Biochemist: How does a nanobody grip a site where greasy side chains, which prefer burial, lie among charged ones, which prefer water? The target is a bacterial EIIA 2 protein of the phosphoenolpyruvate-dependent sugar phosphotransferase system.

Target sequence: MLSMMEGVKKMASRKIDGILNERLIDLDLVARNKREAIEGLVDRLYEVGNVTDREDFIKDVFEREKEGVTGIGNHIAIPHGKSDAVKATSIAVGRVKDGIPWESLDREPVRVVILFAVRNADTTNVHLKLLSEVAMALADDDTLKRLLETDDKKEIIHLLSQEMN

Starting nanobody: QVQLVESGGGLVQAGGSLRLSCAASGFTFPIVMMAWYRQAPGKEREWVAAINVISGSTKYADSVKGRFTISRDNAKNTVYLQMNSLKPEDTAVYYCYVMDLDAYWGQGTQVTVSA

Structural biologist: It has to cover the former without stranding the latter. Every structure and binding effect here is predicted, not measured. Numbering is sequential along each chain, not by antibody convention. Replaced residues are the binder's, and those they touch are the target's.

Biochemist: What about V32L in CDR1, with N52V and I54F in CDR2?

Structural biologist: V32 rests against L131 and S132, N52 hydrogen-bonds to S132 and meets M136, and I54 covers L128, K129 and S132. Computed binding drops sharply, and the variant cannot be placed reliably. Extra bulk against this helix or the lost hydrogen bond could be responsible.

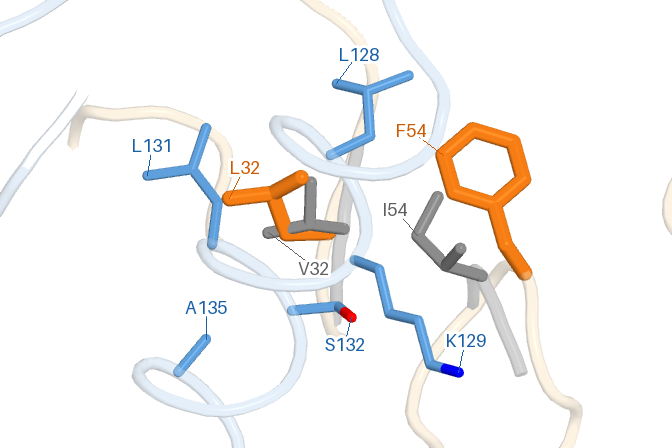
I54F and V32L, overlaid on the earlier pose near L128, L131 and S132, with old side chains gray, new ones orange and target residues blue. Dashes in these pictures mark polar contacts in a single prediction; only those that persist from model to model count as bonds in the text.

Biochemist: And A103P, in CDR3?

Structural biologist: A103 grazes I72 and L105. Proline is strongly disfavored by the calculation, which finds no trustworthy pose. Its ring may restrict the backbone in a way this loop cannot accommodate.

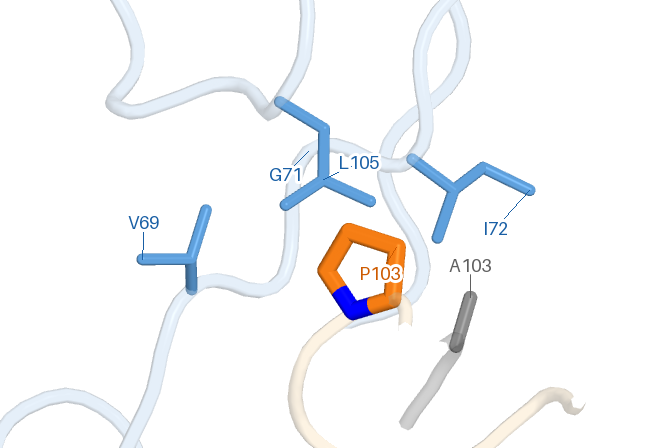
A103P, overlaid on the earlier pose near I72 and L105.

Biochemist: What does L101G do?

Structural biologist: L101 lies against H80 and hydrogen-bonds to it through the backbone. The replacement is predicted to boost binding greatly, and this variant becomes the incumbent. Glycine only brushes R64, I78, H80 and L131, while the binder's K59 gains a salt bridge to target E163. Less bulk or more backbone freedom probably lets the nanobody settle better.

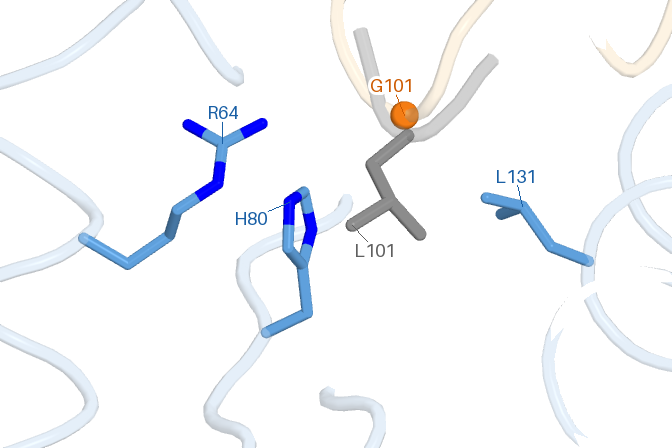
L101G beside R64, H80 and L131.

Biochemist: How about F29D, V53A and M99K?

Structural biologist: F29 skims R64 and E67, V53 has no persistent partner, and M99 nestles against I78 and A135. Computed binding goes far down. D29 and A53 make no lasting contact, and K99 keeps only A135. Burying lysine's charge in a nonpolar patch is a plausible cost, though it isn't isolated.

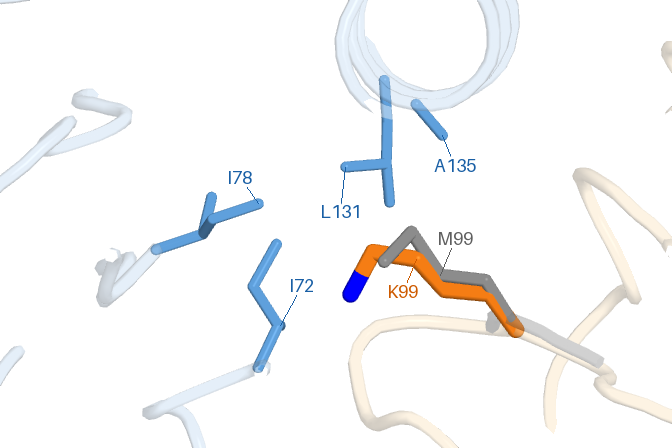
M99K among I72, I78, L131 and A135.

Biochemist: What happens with D100P?

Structural biologist: D100 has only a glancing contact with L131. The calculation disfavors the replacement. P100 gains a backbone hydrogen bond to H80, and the binder's F29 reaches target R64, so the contacts don't explain the decline.

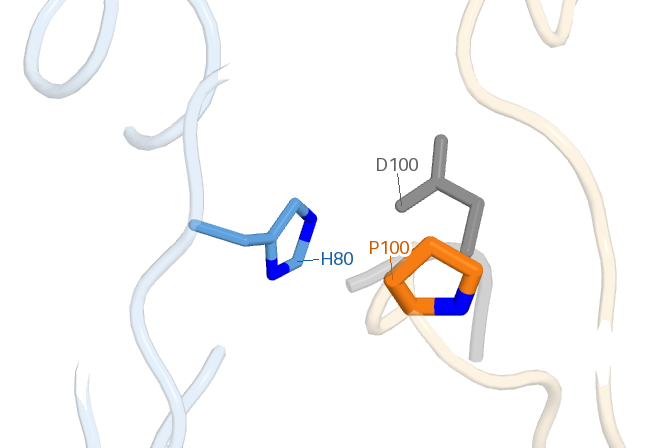
D100P near H80, with the old binder overlaid on the new pose.

Biochemist: Take A50D, I54P and S57T, all in CDR2.

Structural biologist: A50 sits against M136, S57 grazes it, and I54 covers L128 and S132. Together they are predicted to diminish binding severely, leaving no dependable pose. A charge beside methionine or a proline distorting the loop could do that.

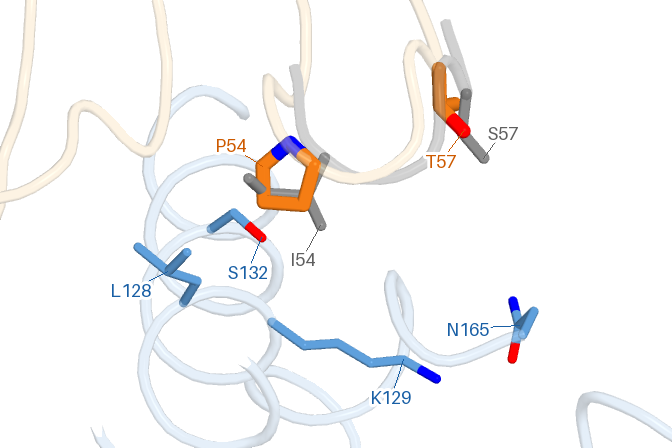
I54P and S57T near L128, K129, S132 and N165.

Biochemist: And I51T by itself?

Structural biologist: I51 just brushes M136. Computed binding is essentially unchanged, so the incumbent stays. Threonine makes the same faint contact, suggesting a peripheral position, though the binder's K59 loses its salt bridge to target D140.

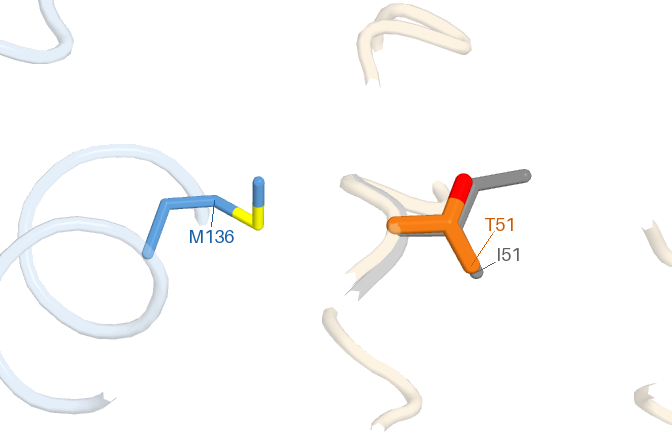
I51T beside M136.

Biochemist: What of V32M, S57F and T58N?

Structural biologist: V32 fits against L128, L131 and S132, while S57 and T58 skim M136. The combination is heavily disfavored by the calculation. M32 adds A135, and F57 meets M136 and E163, but the binder's K59 loses E163. The larger side chains may trade a good charge pair for crowded contact.

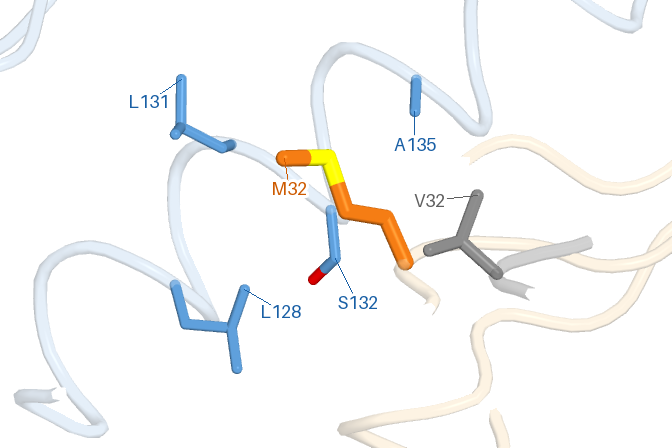
V32M among L128, L131, S132 and A135.

Biochemist: Suppose the only replacement is T58V.

Structural biologist: T58 makes slight contact with M136. The calculation shows no real preference, and the incumbent remains. Valine, similar in shape, grazes M136 too, and gains and losses elsewhere seem to cancel.

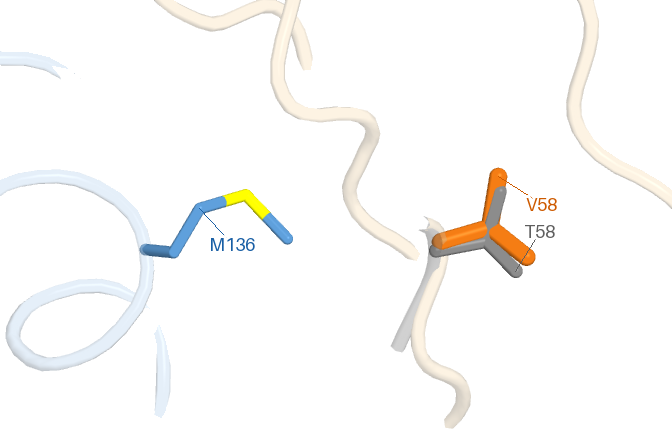
T58V beside M136.

Biochemist: How do P30S, I54T and D102K fare?

Structural biologist: P30 touches L128, I54 covers L128 and S132, and D102 meets G68 and forms a salt bridge with R64. Computed binding goes down. S30 keeps L128, but T54 hardly reaches the helix, and K102, against E67 and G68, brings positive charge near R64. Repulsion and thinner nonpolar cover may both contribute.

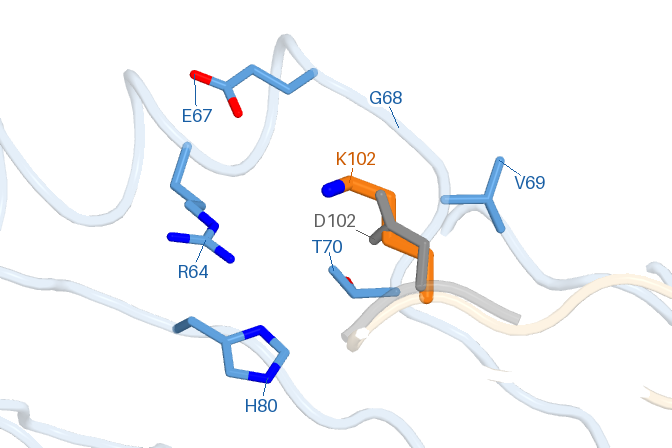
D102K near R64, E67 and G68.

Biochemist: Consider D100G, G101V and A103V.

Structural biologist: D100 brushes L131, G101 lightly touches R64, I78, H80 and L131, and A103 leans on I72. The set is predicted to diminish binding. Yet V101 presses on R64 and H80, and V103 adds L105. Refilling position 101 may undo glycine's advantage, although its companions could share the blame.

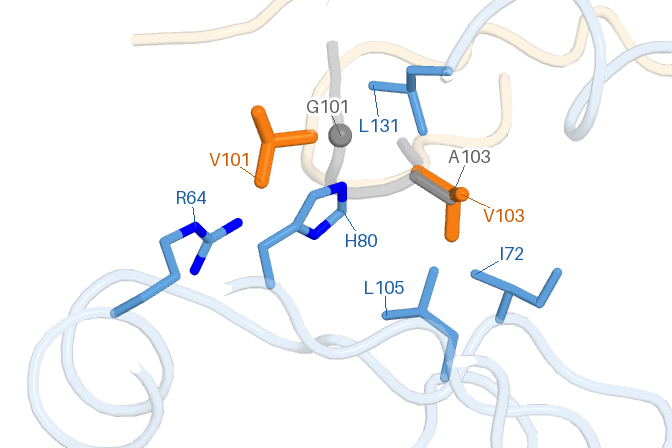
G101V and A103V near R64, H80, I72 and L105.

Biochemist: And A50N, Y97S and D100N?

Structural biologist: A50 abuts M136, while Y97 grazes I72 and D100 grazes L131. Computed binding falls steeply. N50 still meets M136, S97 loses touch, and the binder's W47 and K59 lose polar bonds to target D141 and D140, respectively. Like aspartate, asparagine may be too large and polar for position 50, but neither is seen alone.

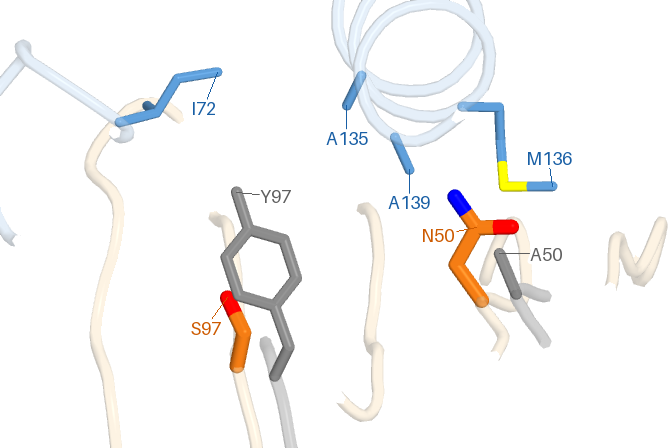
A50N and Y97S near I72, A135, M136 and A139.

Biochemist: What about M99Y with D102S?

Structural biologist: M99 contacts I78 and A135, and D102 pairs with R64 beside G68. The calculation favors this variant, which takes over as the incumbent. Y99 spans I72, L131 and A135, S102 hydrogen-bonds to the V69 backbone, and the binder's F29 settles against target R64 and E67. Broader cover and the new bond apparently outweigh the lost salt bridge, though the credit can't be divided.

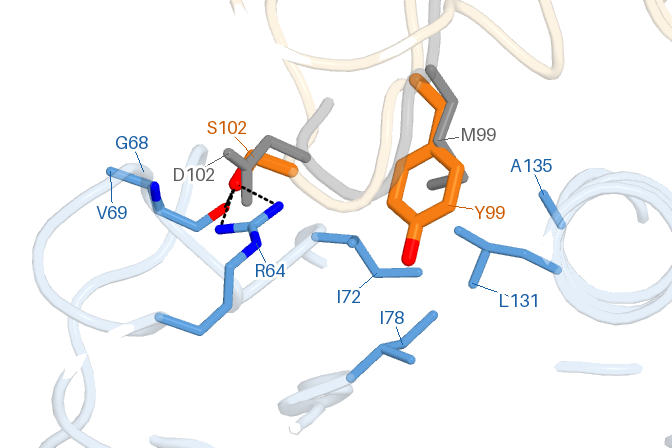
M99Y and D102S near R64, V69, I72, L131 and A135.

Biochemist: Now V53A, S55D and A103P together?

Structural biologist: V53 and S55 have no stable partners, and A103 touches I72 and L105. Computed binding goes up, and all three enter the incumbent. D55 forms a salt bridge with K129 and a hydrogen bond with N165, perhaps enough to offset nearby E133. A53 stays clear, and P103 keeps only I72. Proline alone was disfavored earlier, so the altered CDR3 may now accommodate it, or its companions may compensate.

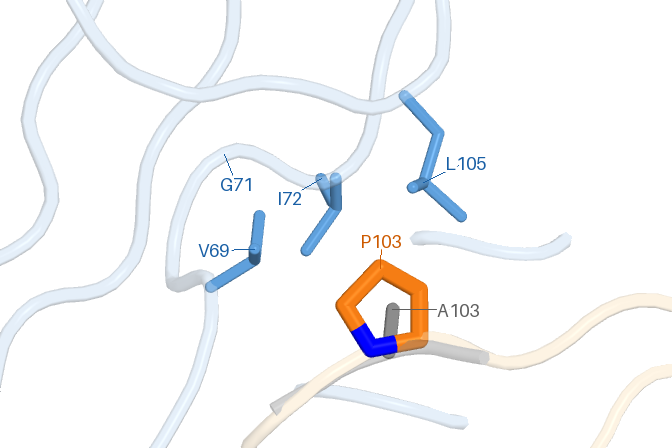
A103P near V69, G71, I72 and L105.

Biochemist: How about V32N and N52Y?

Structural biologist: V32 contacts L128, L131 and S132, and N52 hydrogen-bonds to S132 beside M136. The pair is predicted to diminish binding drastically, and no credible pose emerges. An amide between leucines and a bulky ring at a close polar contact both look unsuitable.

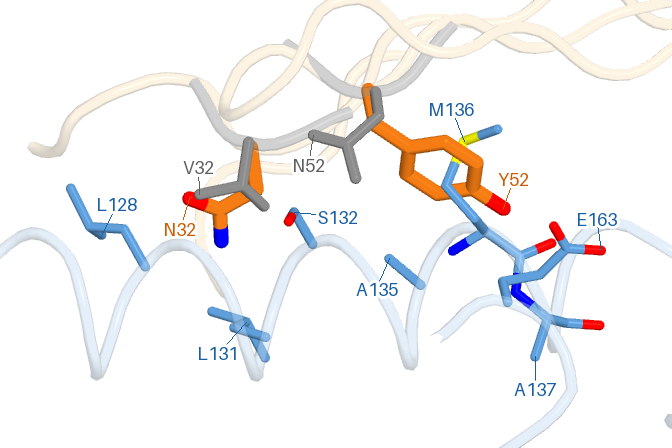
V32N and N52Y, overlaid on the earlier pose near L128, L131, S132 and M136.

Biochemist: What follows from N52D, Y99N and S102I?

Structural biologist: N52 bonds to S132, Y99 covers L131 and A135, and S102 bonds to the V69 backbone. The calculation strongly disfavors this variant. D52 preserves its hydrogen bond, but N99 scarcely reaches I78 and A135, and I102 lies against R64, E67 and G68 without serine's bond. The CDR3 losses may matter, as may the added charge near target E133.

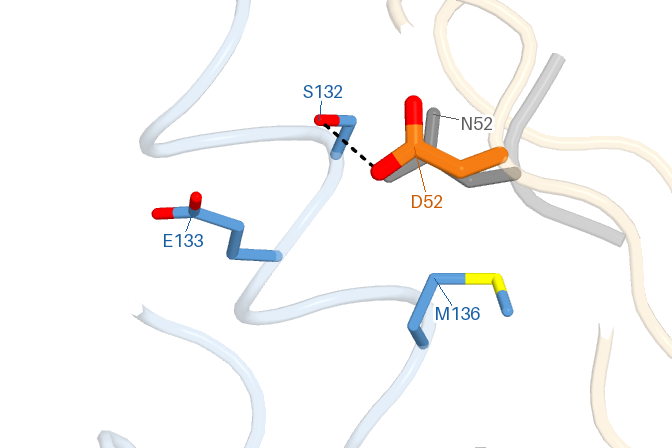
N52D near S132, E133 and M136.

Biochemist: And F29D, G101L and P103A?

Structural biologist: F29 rests on R64 and E67, G101 skims several residues including H80 and L131, and P103 touches I72. Computed binding declines. D29 approaches the like-charged E67, and L101 presses on H80 and L131. A103 gains a backbone hydrogen bond with V69 while the binder's S102 loses its own. Repulsion and renewed bulk at 101 are plausible causes.

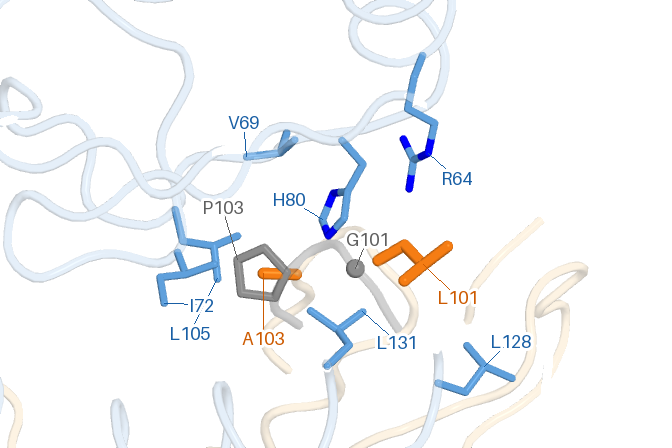
G101L and P103A near V69, I72, H80 and L131.

Biochemist: Which design comes out best overall?

Structural biologist: The incumbent carrying V53A, S55D, M99Y, L101G, D102S and A103P. Its predicted binding is far above that of the start, and its modelled interface is confident.

Final nanobody: QVQLVESGGGLVQAGGSLRLSCAASGFTFPIVMMAWYRQAPGKEREWVAAINAIDGSTKYADSVKGRFTISRDNAKNTVYLQMNSLKPEDTAVYYCYVYDGSPYWGQGTQVTVSA

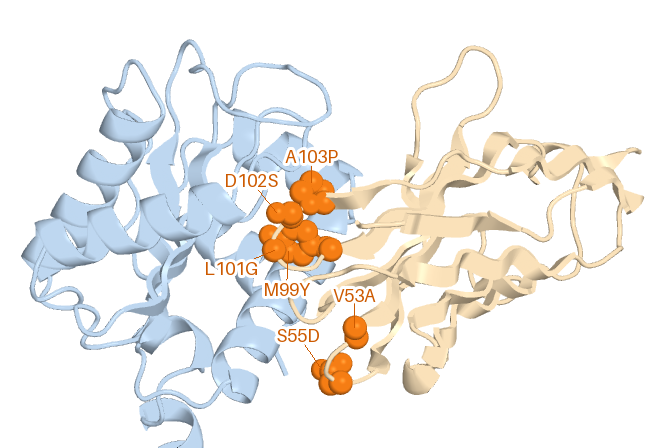
The final complex, with the target pale blue, the binder pale orange and side chains that differ from the start as orange spheres.

Biochemist: So what does this target want from a binder?

Structural biologist: The predictions favor nonpolar cover along the target helix from L128 to M136, supplied by the binder's P30, V32, M33, A50 and I54, with aromatic Y99 over L131 and A135. Around it go matched polar groups: binder N52 to target S132, D55 to K129, K59 to E163 and S102 to the V69 backbone. The binder's F29 covers target R64 and E67, and its framework Y37 and W47 meet A139.

Glycine at binder position 101 is the clearest single preference, while 51 and 58 tolerate the modest changes seen. The calculation disfavors proline at 100 and accepts it at 103 only alongside other changes. On evidence from combined replacements, it also argues against larger or polar residues at 32 and 50, losing asparagine at 52, aspartate at 29, and lysine at 99 or 102. More contact alone does not mean better predicted binding.